# Mutating a minibinder against a GerMN domain protein

The target is a GerMN domain-containing protein from Nocardioides, and the sequence used here may be a single domain of it.

Target sequence: MRWTGGVLALAIAFALMTGCRPGGDDPKASYDPVPDDDLYAEIADLDGVTKVKIRFVEGFARTNNYGGEIVVAAPERALEVLDRAIAILWQGREGALADLIVLGPDNQLLKYTSDLGLRKPADYEERYGPQPGTGEPPEGSVGQPL

The binder is a 67-residue minibinder with two helices joined by a long loop.

Starting sequence: DIKKIIKFLLKIVDIMEKILNKFYVMYIKNNGDYDYYYYYGDDDIVFYIFVNMSAFLRDIRYILESL

Backbone model:
Amino acid sequence: MRWTGGVLALAIAFALMTGCRPGGDDPKASYDPVPDDDLYAEIADLDGVTKVKIRFVEGFARTNNYGGEIVVAAPERALEVLDRAIAILWQGREGALADLIVLGPDNQLLKYTSDLGLRKPADYEERYGPQPGTGEPPEGSVGQPL
Amino acid sequence: DIKKIIKFLLKIVDIMEKILNKFYVMYIKNNGDYDYYYYYGDDDIVFYIFVNMSAFLRDIRYILESL
Repeated sequence: MRWTGGVLALAIAFALMTGCRPGGDDPKASYDPVPDDDLYAEIADLDGVTKVKIRFVEGFARTNNYGGEIVVAAPERALEVLDRAIAILWQGREGALADLIVLGPDNQLLKYTSDLGLRKPADYEERYGPQPGTGEPPEGSVGQPL
Repeated sequence: DIKKIIKFLLKIVDIMEKILNKFYVMYIKNNGDYDYYYYYGDDDIVFYIFVNMSAFLRDIRYILESL
């Protein structure tokens, strides 16, 4: 039956959905988060970053989020800077993901978070380790998407 | 076919994300300097909407990829 493969794939996808818990597991006092202002200062101190506008948001969106923009001086470093910034933000509030855009010196859109392949909590954990990680992207693959 | 429908919806989400980002870039180009590192309130409602809509589209994509 050719259609049993499609039904089975749907059942597997549903089972994966029930096995994935948005907003993370029951994380009891797992670490002490870096304060938001310290995260933003670290990102502003990254080499090649000229401006930062990031906010933590807890709204109607189910996942808590650091969102905003970073301006870089050198467009060719956009993904590297993005990767380093998200690694820094991973040290912040428990369960928080990042939706950032990277702009060039003329405010032109260069890159954004999905360009690194970071879409769900598991992607962040795969790339940076369990929160808070080390504050650094993976050595040797900085700026390389998942 | 259900897989084709899911792939089509994921493509729509990708397009919506790109459109949202382009609209926000247009907003900041028209409104000049941006000095806020931390926000808790309504000082920049457009920025707040942008961040929340970005997170919402990510959640939709996550759900679709889980089907």

The site centers on the target's β-strands, which present hydrophobic V57, I101, L103 and Y112, the glycines G67 and G68, and polar or charged K51, K53, R55, N65, E69 and D99. Target loops add the stretch from E58 to N64, along with N107, L109, R119 and K120.

Every structure and binding outcome here is computed, and none is measured. Each trial mutates the parent sequence, meaning the best design so far, and is compared with it.

## Trial 1: F47L

F47L leaves predicted binding to the target about unchanged. In the binder's second helix, F47 lies against target K53, I54, R55 and G68. Leucine keeps only K53 and R55, so a smaller hydrophobic side chain appears adequate here. With no clear gain, the parent sequence stays.

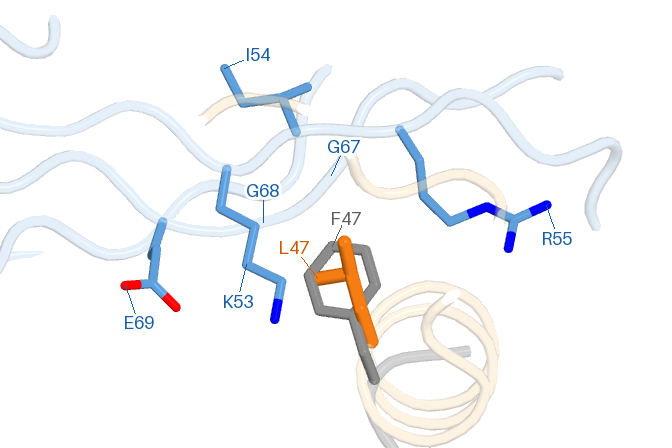
F47L, with the old side chain in gray, the new one in orange, and target residues including K53, R55 and G68 in blue. In every panel, a dashed line is a polar contact in that particular model; the description keeps to bonds found in a majority of the models.

## Trial 2: E17F, K29I and L67G

For the E17F, K29I and L67G variant, predicted affinity stays level. Binder position 17 loses its contact with target Y112, I29 only grazes the target N107 that lysine rested on, and position 67 remains off the interface. The binder shifts and its D43 gains a salt bridge to target R55, which may offset the losses. None of the mutations is kept.

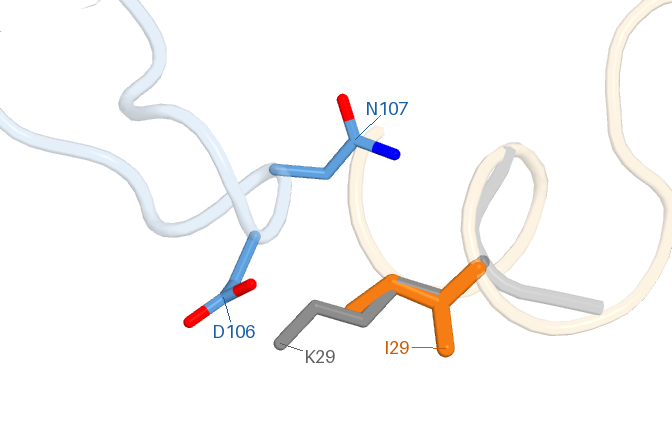
K29I near target D106 and N107, with the old binder superimposed on the new pose.

## Trial 3: Y39G

The predicted effect of Y39G on binding is favorable. Neither residue at this binder loop position makes a lasting contact with the target, so the contacts do not explain the gain. Glycine may let the loop adopt a more comfortable shape. This variant becomes the parent sequence.

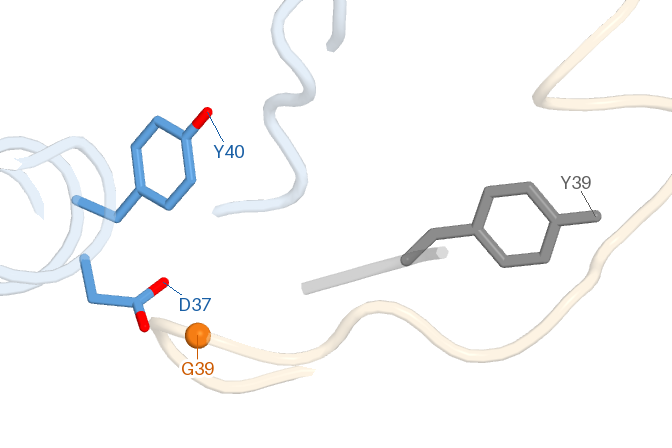
Y39G with target D37 and Y40, the old binder overlaid on the new pose.

## Trial 4: G41W, F47M and R58H

With G41W, F47M and R58H, predicted binding is sharply down. In the parent sequence, G41 skims target R55, F47 lies on the strands, and R58 forms a hydrogen bond to target N65 and a salt bridge to target D99. The variant cannot be placed reliably, so its contacts are unknown. Added bulk in the loop or histidine's shorter reach could matter, but the three effects cannot be separated. All are discarded.

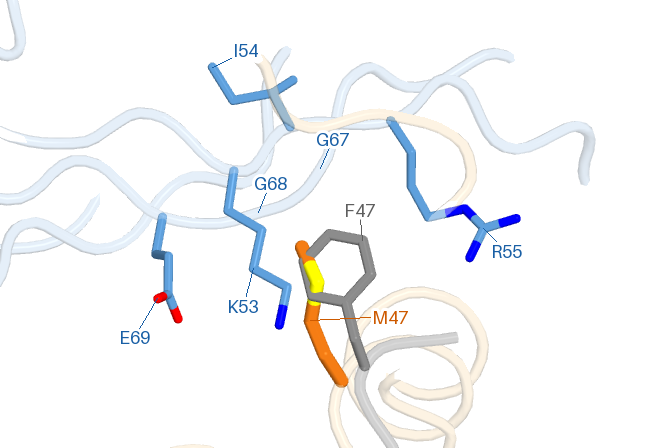
F47M with target K53, I54, R55 and G67 to E69.

## Trial 5: V25L, D44E and E65P

The V25L, D44E and E65P variant is predicted to bind more weakly than the parent sequence. The original residues make only glancing contacts: V25 with target I101, L103, N107 and L109, D44 with target K53, and E65 with target R119. No dependable pose emerges for the variant. Leucine might crowd the patch, or proline might disturb the end of the second helix. The parent sequence stands.

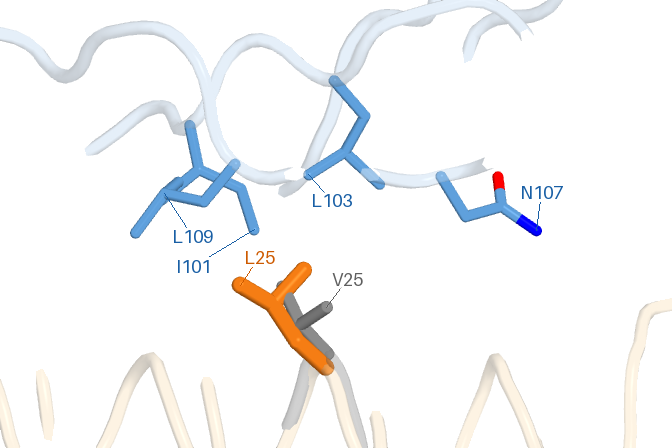
V25L near target I101, L103, N107 and L109, with the variant superimposed on the earlier pose.

## Trial 6: D33F

D33F makes no real difference to modelled binding. The binder loop gives up a salt bridge to target K51 and a hydrogen bond to target N107, and phenylalanine finds no stable partner. Meanwhile binder E17 gains a hydrogen bond to target S114, and binder V25 settles on target L109. The lost interactions seem dispensable or compensated, and the mutation is not kept.

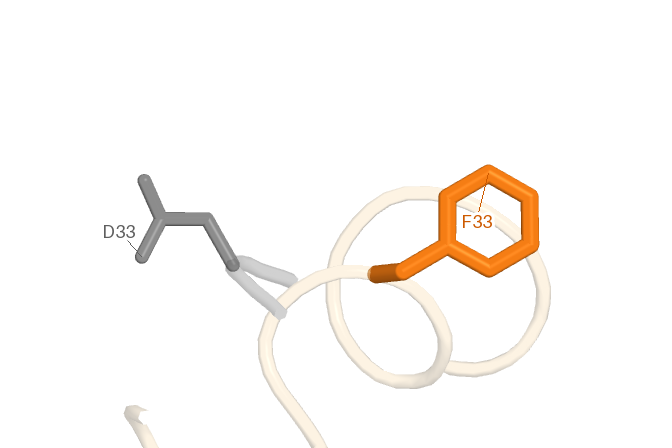
D33F, with the old binder overlaid on the new pose and no target residue near enough to draw.

## Trial 7: F47R

For the F47R variant, computed affinity falls steeply. The phenylalanine ring sits against target K53, R55 and G68, whereas the arginine variant has no trustworthy pose. A likely reason is that the mutation removes hydrophobic packing while placing a positive charge beside two others. The binder keeps F47.

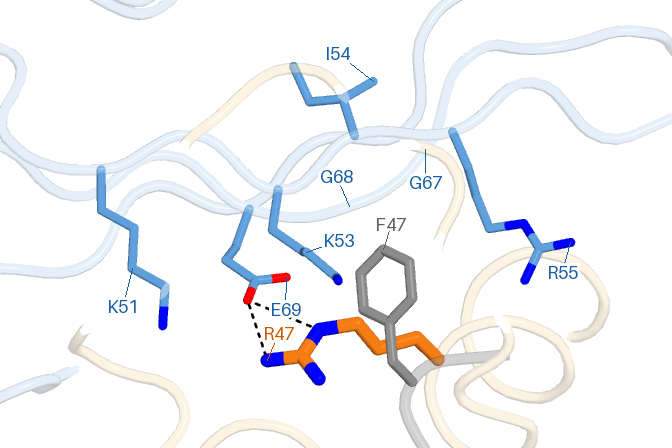
F47R with target residues including K51, K53, R55 and E69.

## Trial 8: V25A

V25A has a strongly favorable effect on predicted binding. Valine only brushes the target patch of I101, L103, N107 and L109, while alanine nestles against L109. Along the same binder helix, N21 gains contact with target L109, I28 reaches target L103, and E17 hydrogen-bonds to target S114, although binder K29 and A55 lose their contacts with target N107 and N65.

Removing a branched side chain probably lets the first helix seat better, and alanine also favors helical structure. This variant becomes the parent sequence.

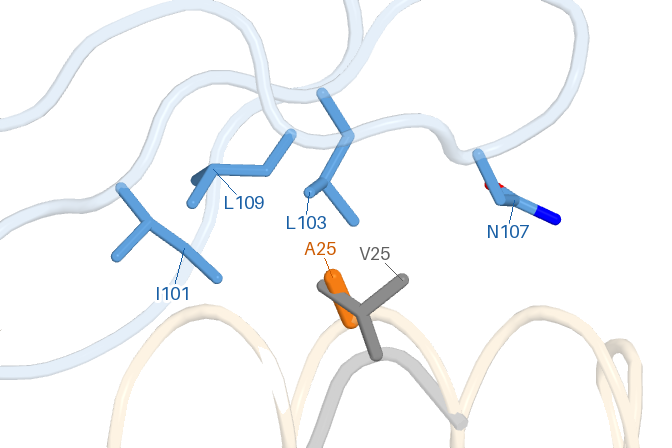
V25A beside target I101, L103, N107 and L109.

## Trial 9: A25G, D33E and F47L

The prediction for A25G, D33E and F47L is that binding is far down. In the parent sequence these positions touch target L109, pair with target K51, and cover target K53, R55 and G68, respectively. The variant's placement is uncertain. Earlier trials tolerate both F47L and the loss of D33, so suspicion falls on glycine, which lacks alanine's methyl group and destabilizes helices. That remains an inference, and all three are dropped.

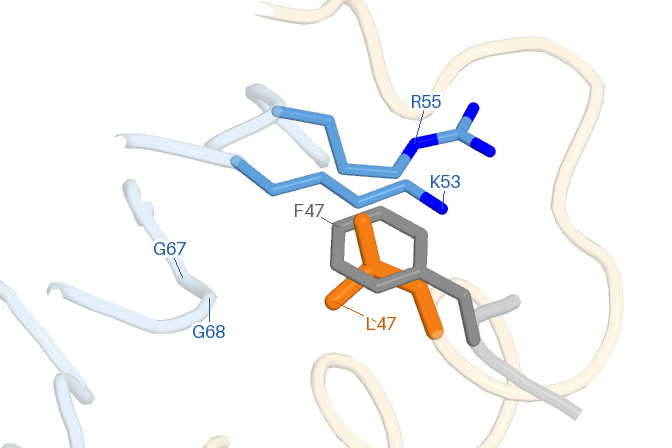
F47L with target K53, R55, G67 and G68.

## Trial 10: S54F

The S54F variant is expected to bind much more weakly than the parent sequence. The small binder serine sits against target D99, and with phenylalanine no reliable complex is obtained. A large nonpolar ring plausibly fits poorly beside that carboxylate. Serine stays.

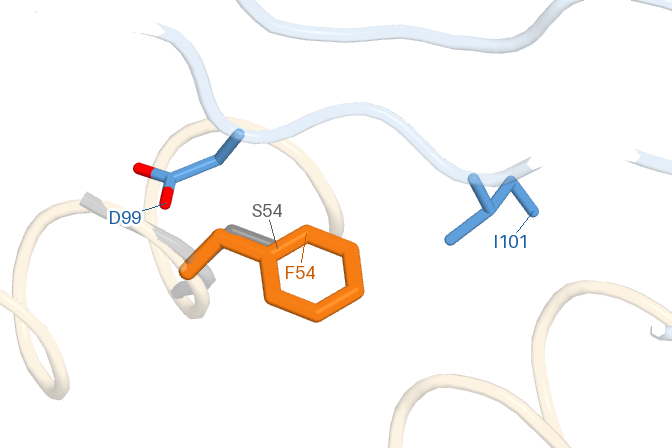
S54F near target D99 and I101, with the variant overlaid on the earlier pose.

## Trial 11: F8K and E65Y

Together, F8K and E65Y strengthen predicted binding. Binder E65 hardly reaches target R119 and K120, but tyrosine lies against both, as aromatic rings often do with long cationic side chains. Binder position 8 has no persistent target contact before or after, though lysine may suit an exposed surface better. The contacts point to Y65 without isolating it, and both mutations enter the parent sequence.

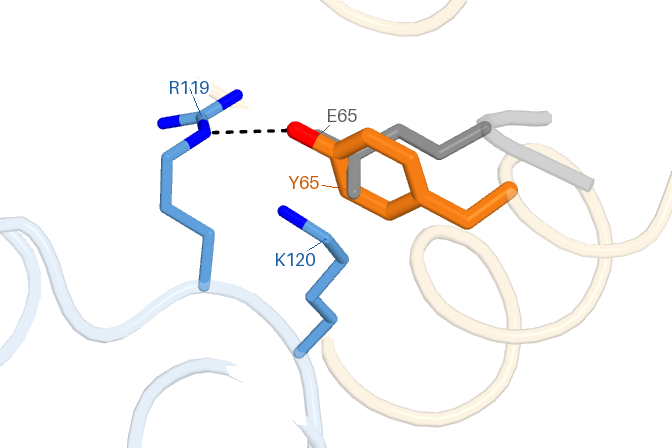
E65Y beside target R119 and K120.

## Trial 12: D33F and R58Q

For the D33F and R58Q variant, predicted affinity holds steady. Binder position 33 is off the target in both models. Binder R58 has an extensive network, including hydrogen bonds to target N65, Y124 and the A98 backbone and a salt bridge to D99, which glutamine reduces to fleeting contacts. Binder F50 also leaves target G68, while binder D43 pairs with target R55. An elaborate polar network may be worth little overall, perhaps because burying charge is costly. Neither mutation is adopted here.

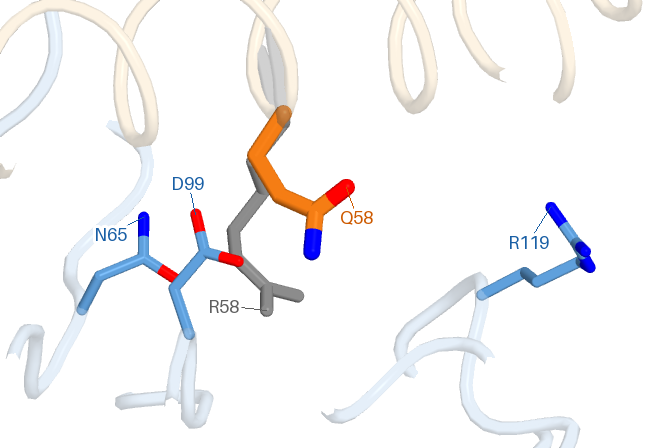
R58Q near target N65, D99 and R119, with the old binder superimposed on the new pose.

## Trial 13: A25P, Y40W and D42L

The computed effect of A25P, Y40W and D42L on binding is unfavorable. Binder position 25 trades target L109 for I101 and L103, position 40 stays out of contact, and position 42 loses a backbone hydrogen bond to target R55. Binder I28 also slips off target L103. Proline may distort the first helix, though the loop mutations could contribute. The parent sequence is retained.

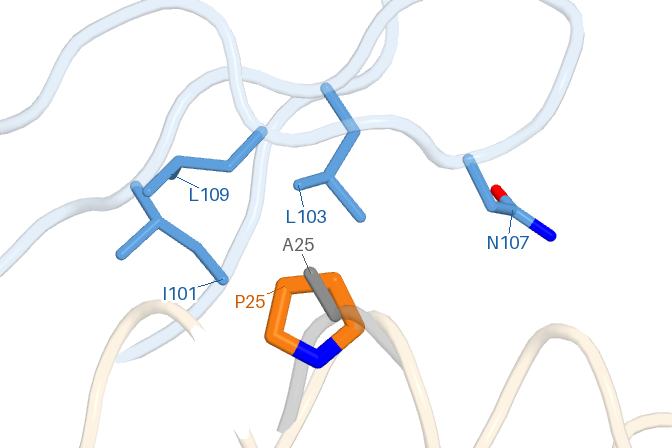
A25P beside target I101, L103, N107 and L109.

## Trial 14: Y48N, A55Q and R58Q

With Y48N, A55Q and R58Q, predicted binding is up. Where binder A55 scarcely meets the target, glutamine lies along target V57, E58, G59 and N65, hydrogen-bonding to the N65 side chain and the backbone of T63 and N65. Binder N48 replaces a faint contact with a hydrogen bond to target R55, and Q58 retains only packing against target D99.

Amides can both donate and accept hydrogen bonds, which suits this polar edge. Since R58Q appears neutral in trial 12, the other two are likelier sources of the gain, though neither is tested alone. All three join the parent sequence.

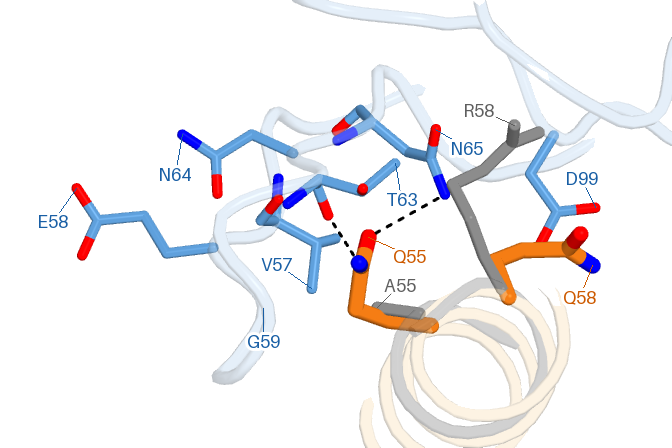
A55Q and R58Q with target residues including V57, G59, T63, N65 and D99.

## Trial 15: K29Y and Y40R

Modelled binding of the K29Y and Y40R variant is on par with that of the parent sequence. Binder position 29 still only skims target D106 and N107. Binder R40 forms a salt bridge to target D37 and leans on the target's own Y40. Such contacts from a presumably flexible loop may not repay the cost of ordering it. Neither mutation is kept.

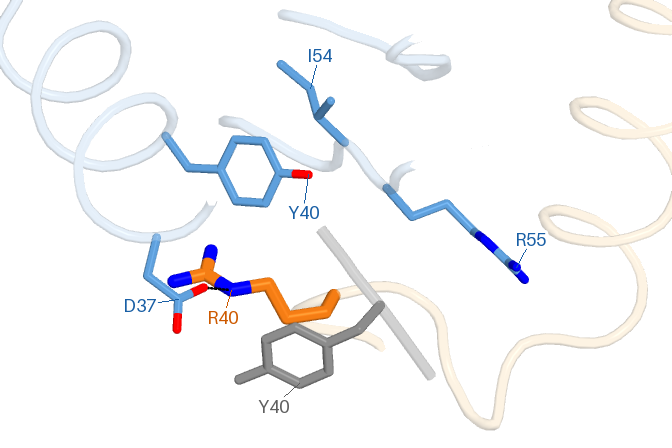
Binder mutation Y40R with target D37, Y40, I54 and R55.

## Trial 16: I28V

I28V leaves expected binding essentially unchanged. Isoleucine touches target N107, and valine touches both N107 and L103. These similar branched side chains seem interchangeable here, and the parent sequence keeps I28.

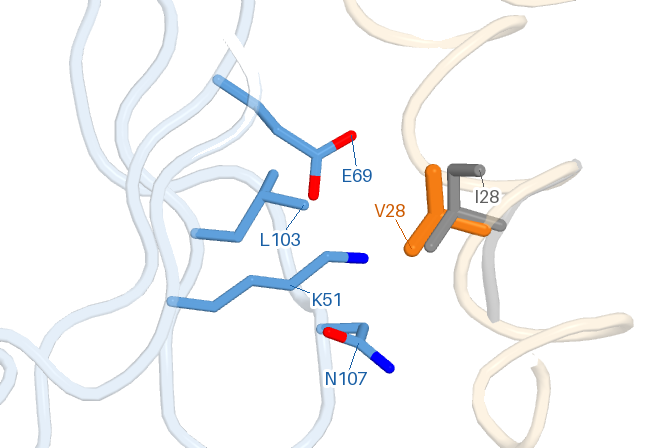
I28V with target K51, E69, L103 and N107, the old binder overlaid on the new pose.

## Trial 17: S54F

For S54F in the current parent sequence, predicted affinity falls. Serine now only grazes target D99. Phenylalanine presses against it, and binder F50 loses its contact with target I101, despite small additions along the first helix. Together with trial 10, this suggests that a bulky ring here disturbs neighboring packing. The mutation is discarded.

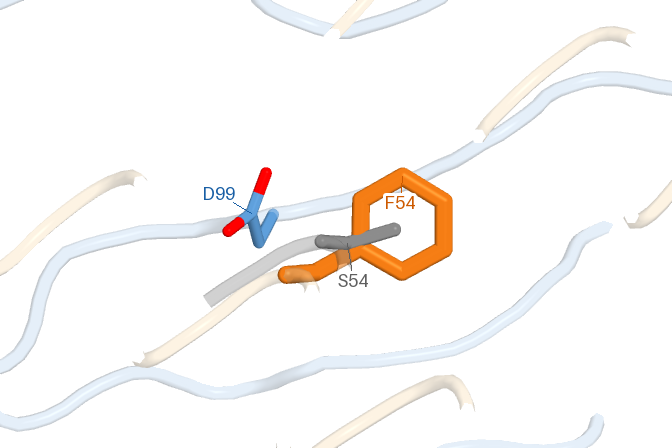
S54F beside target D99.

## Trial 18: K22W

The predicted effect of K22W on binding is negligible. Lysine and tryptophan both make only marginal contact with target L109, so the larger hydrophobic surface apparently goes unused. Elsewhere, binder R61 gains a hydrogen bond to target S114 while binder Q55 loses one to the target N65 backbone. The parent sequence stays.

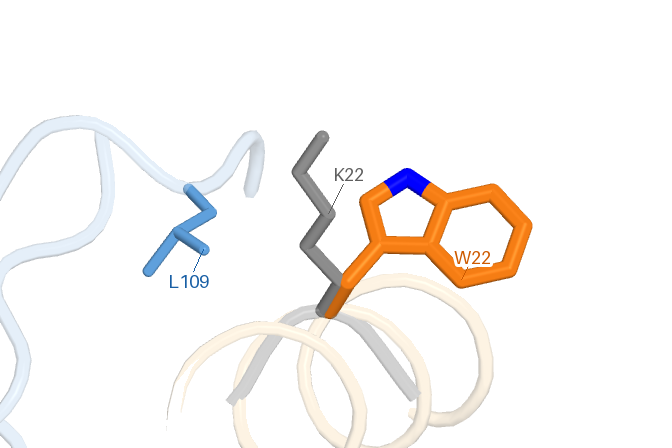
K22W near target L109.

## Trial 19: F47E

With F47E, computed binding is down. Glutamate forms salt bridges to target K53 and R55 but lacks the ring's contact with G68. Binder F50 and V51 also lose their hold on target I101 and V57. Complementary charge seems unable to replace hydrophobic packing here, and the mutation is not kept.

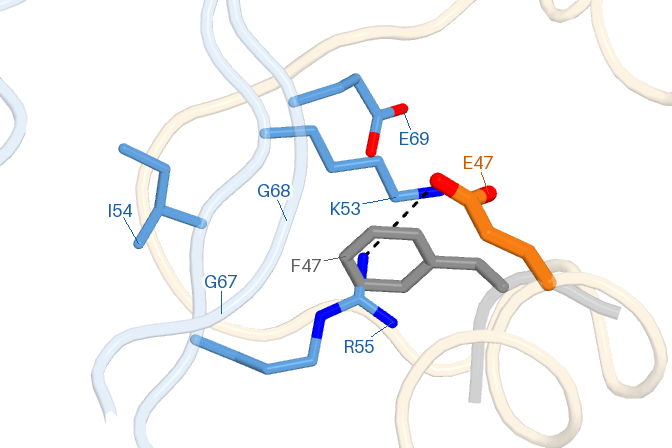
F47E with target K53, I54, R55 and G67 to E69.

## The resulting design

The best design comes from trial 14 and carries F8K, V25A, Y39G, Y48N, A55Q, R58Q and E65Y. It is predicted to bind far better than the starting design, and its interface is modelled with confidence.

Final sequence: DIKKIIKKLLKIVDIMEKILNKFYAMYIKNNGDYDYYYGYGDDDIVFNIFVNMSQFLQDIRYILYSL

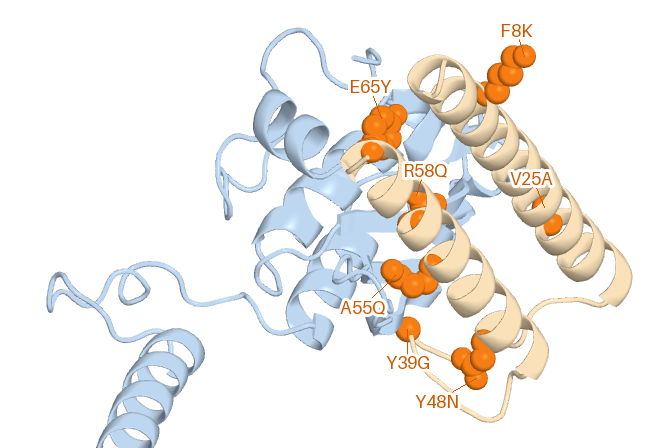
The final complex, with the target in pale blue, the binder in pale orange, and side chains that differ from the start as orange spheres.

## What this target wants from a binder

The predictions favor two helices seated closely on the target's strands. On the first, binder position 25 does best with alanine against target L109, flanked by binder N21 and Y24 on target I101. On the second, position 47 calls for a hydrophobic side chain, phenylalanine or leucine, against target K53 and R55, while binder F50 and V51 cover target I101 and V57.

Around this core, the favored design has amides at binder positions 48 and 55, hydrogen-bonding to target R55 and the region around target N65, and a tyrosine at binder position 65 against target R119 and K120. Each of these is supported only in combination with other mutations. Glycine is favored at binder position 39, for reasons the contacts do not reveal.

The predictions argue against either charge at binder position 47 and a bulky ring at 54. Alanine clearly outperforms valine at 25, and variants with leucine, glycine or proline there fare poorly, although each carries other mutations. Adding or removing salt bridges at loop positions 33 and 40 changes predicted binding little, so the models favor preserving close helix packing over collecting peripheral contacts.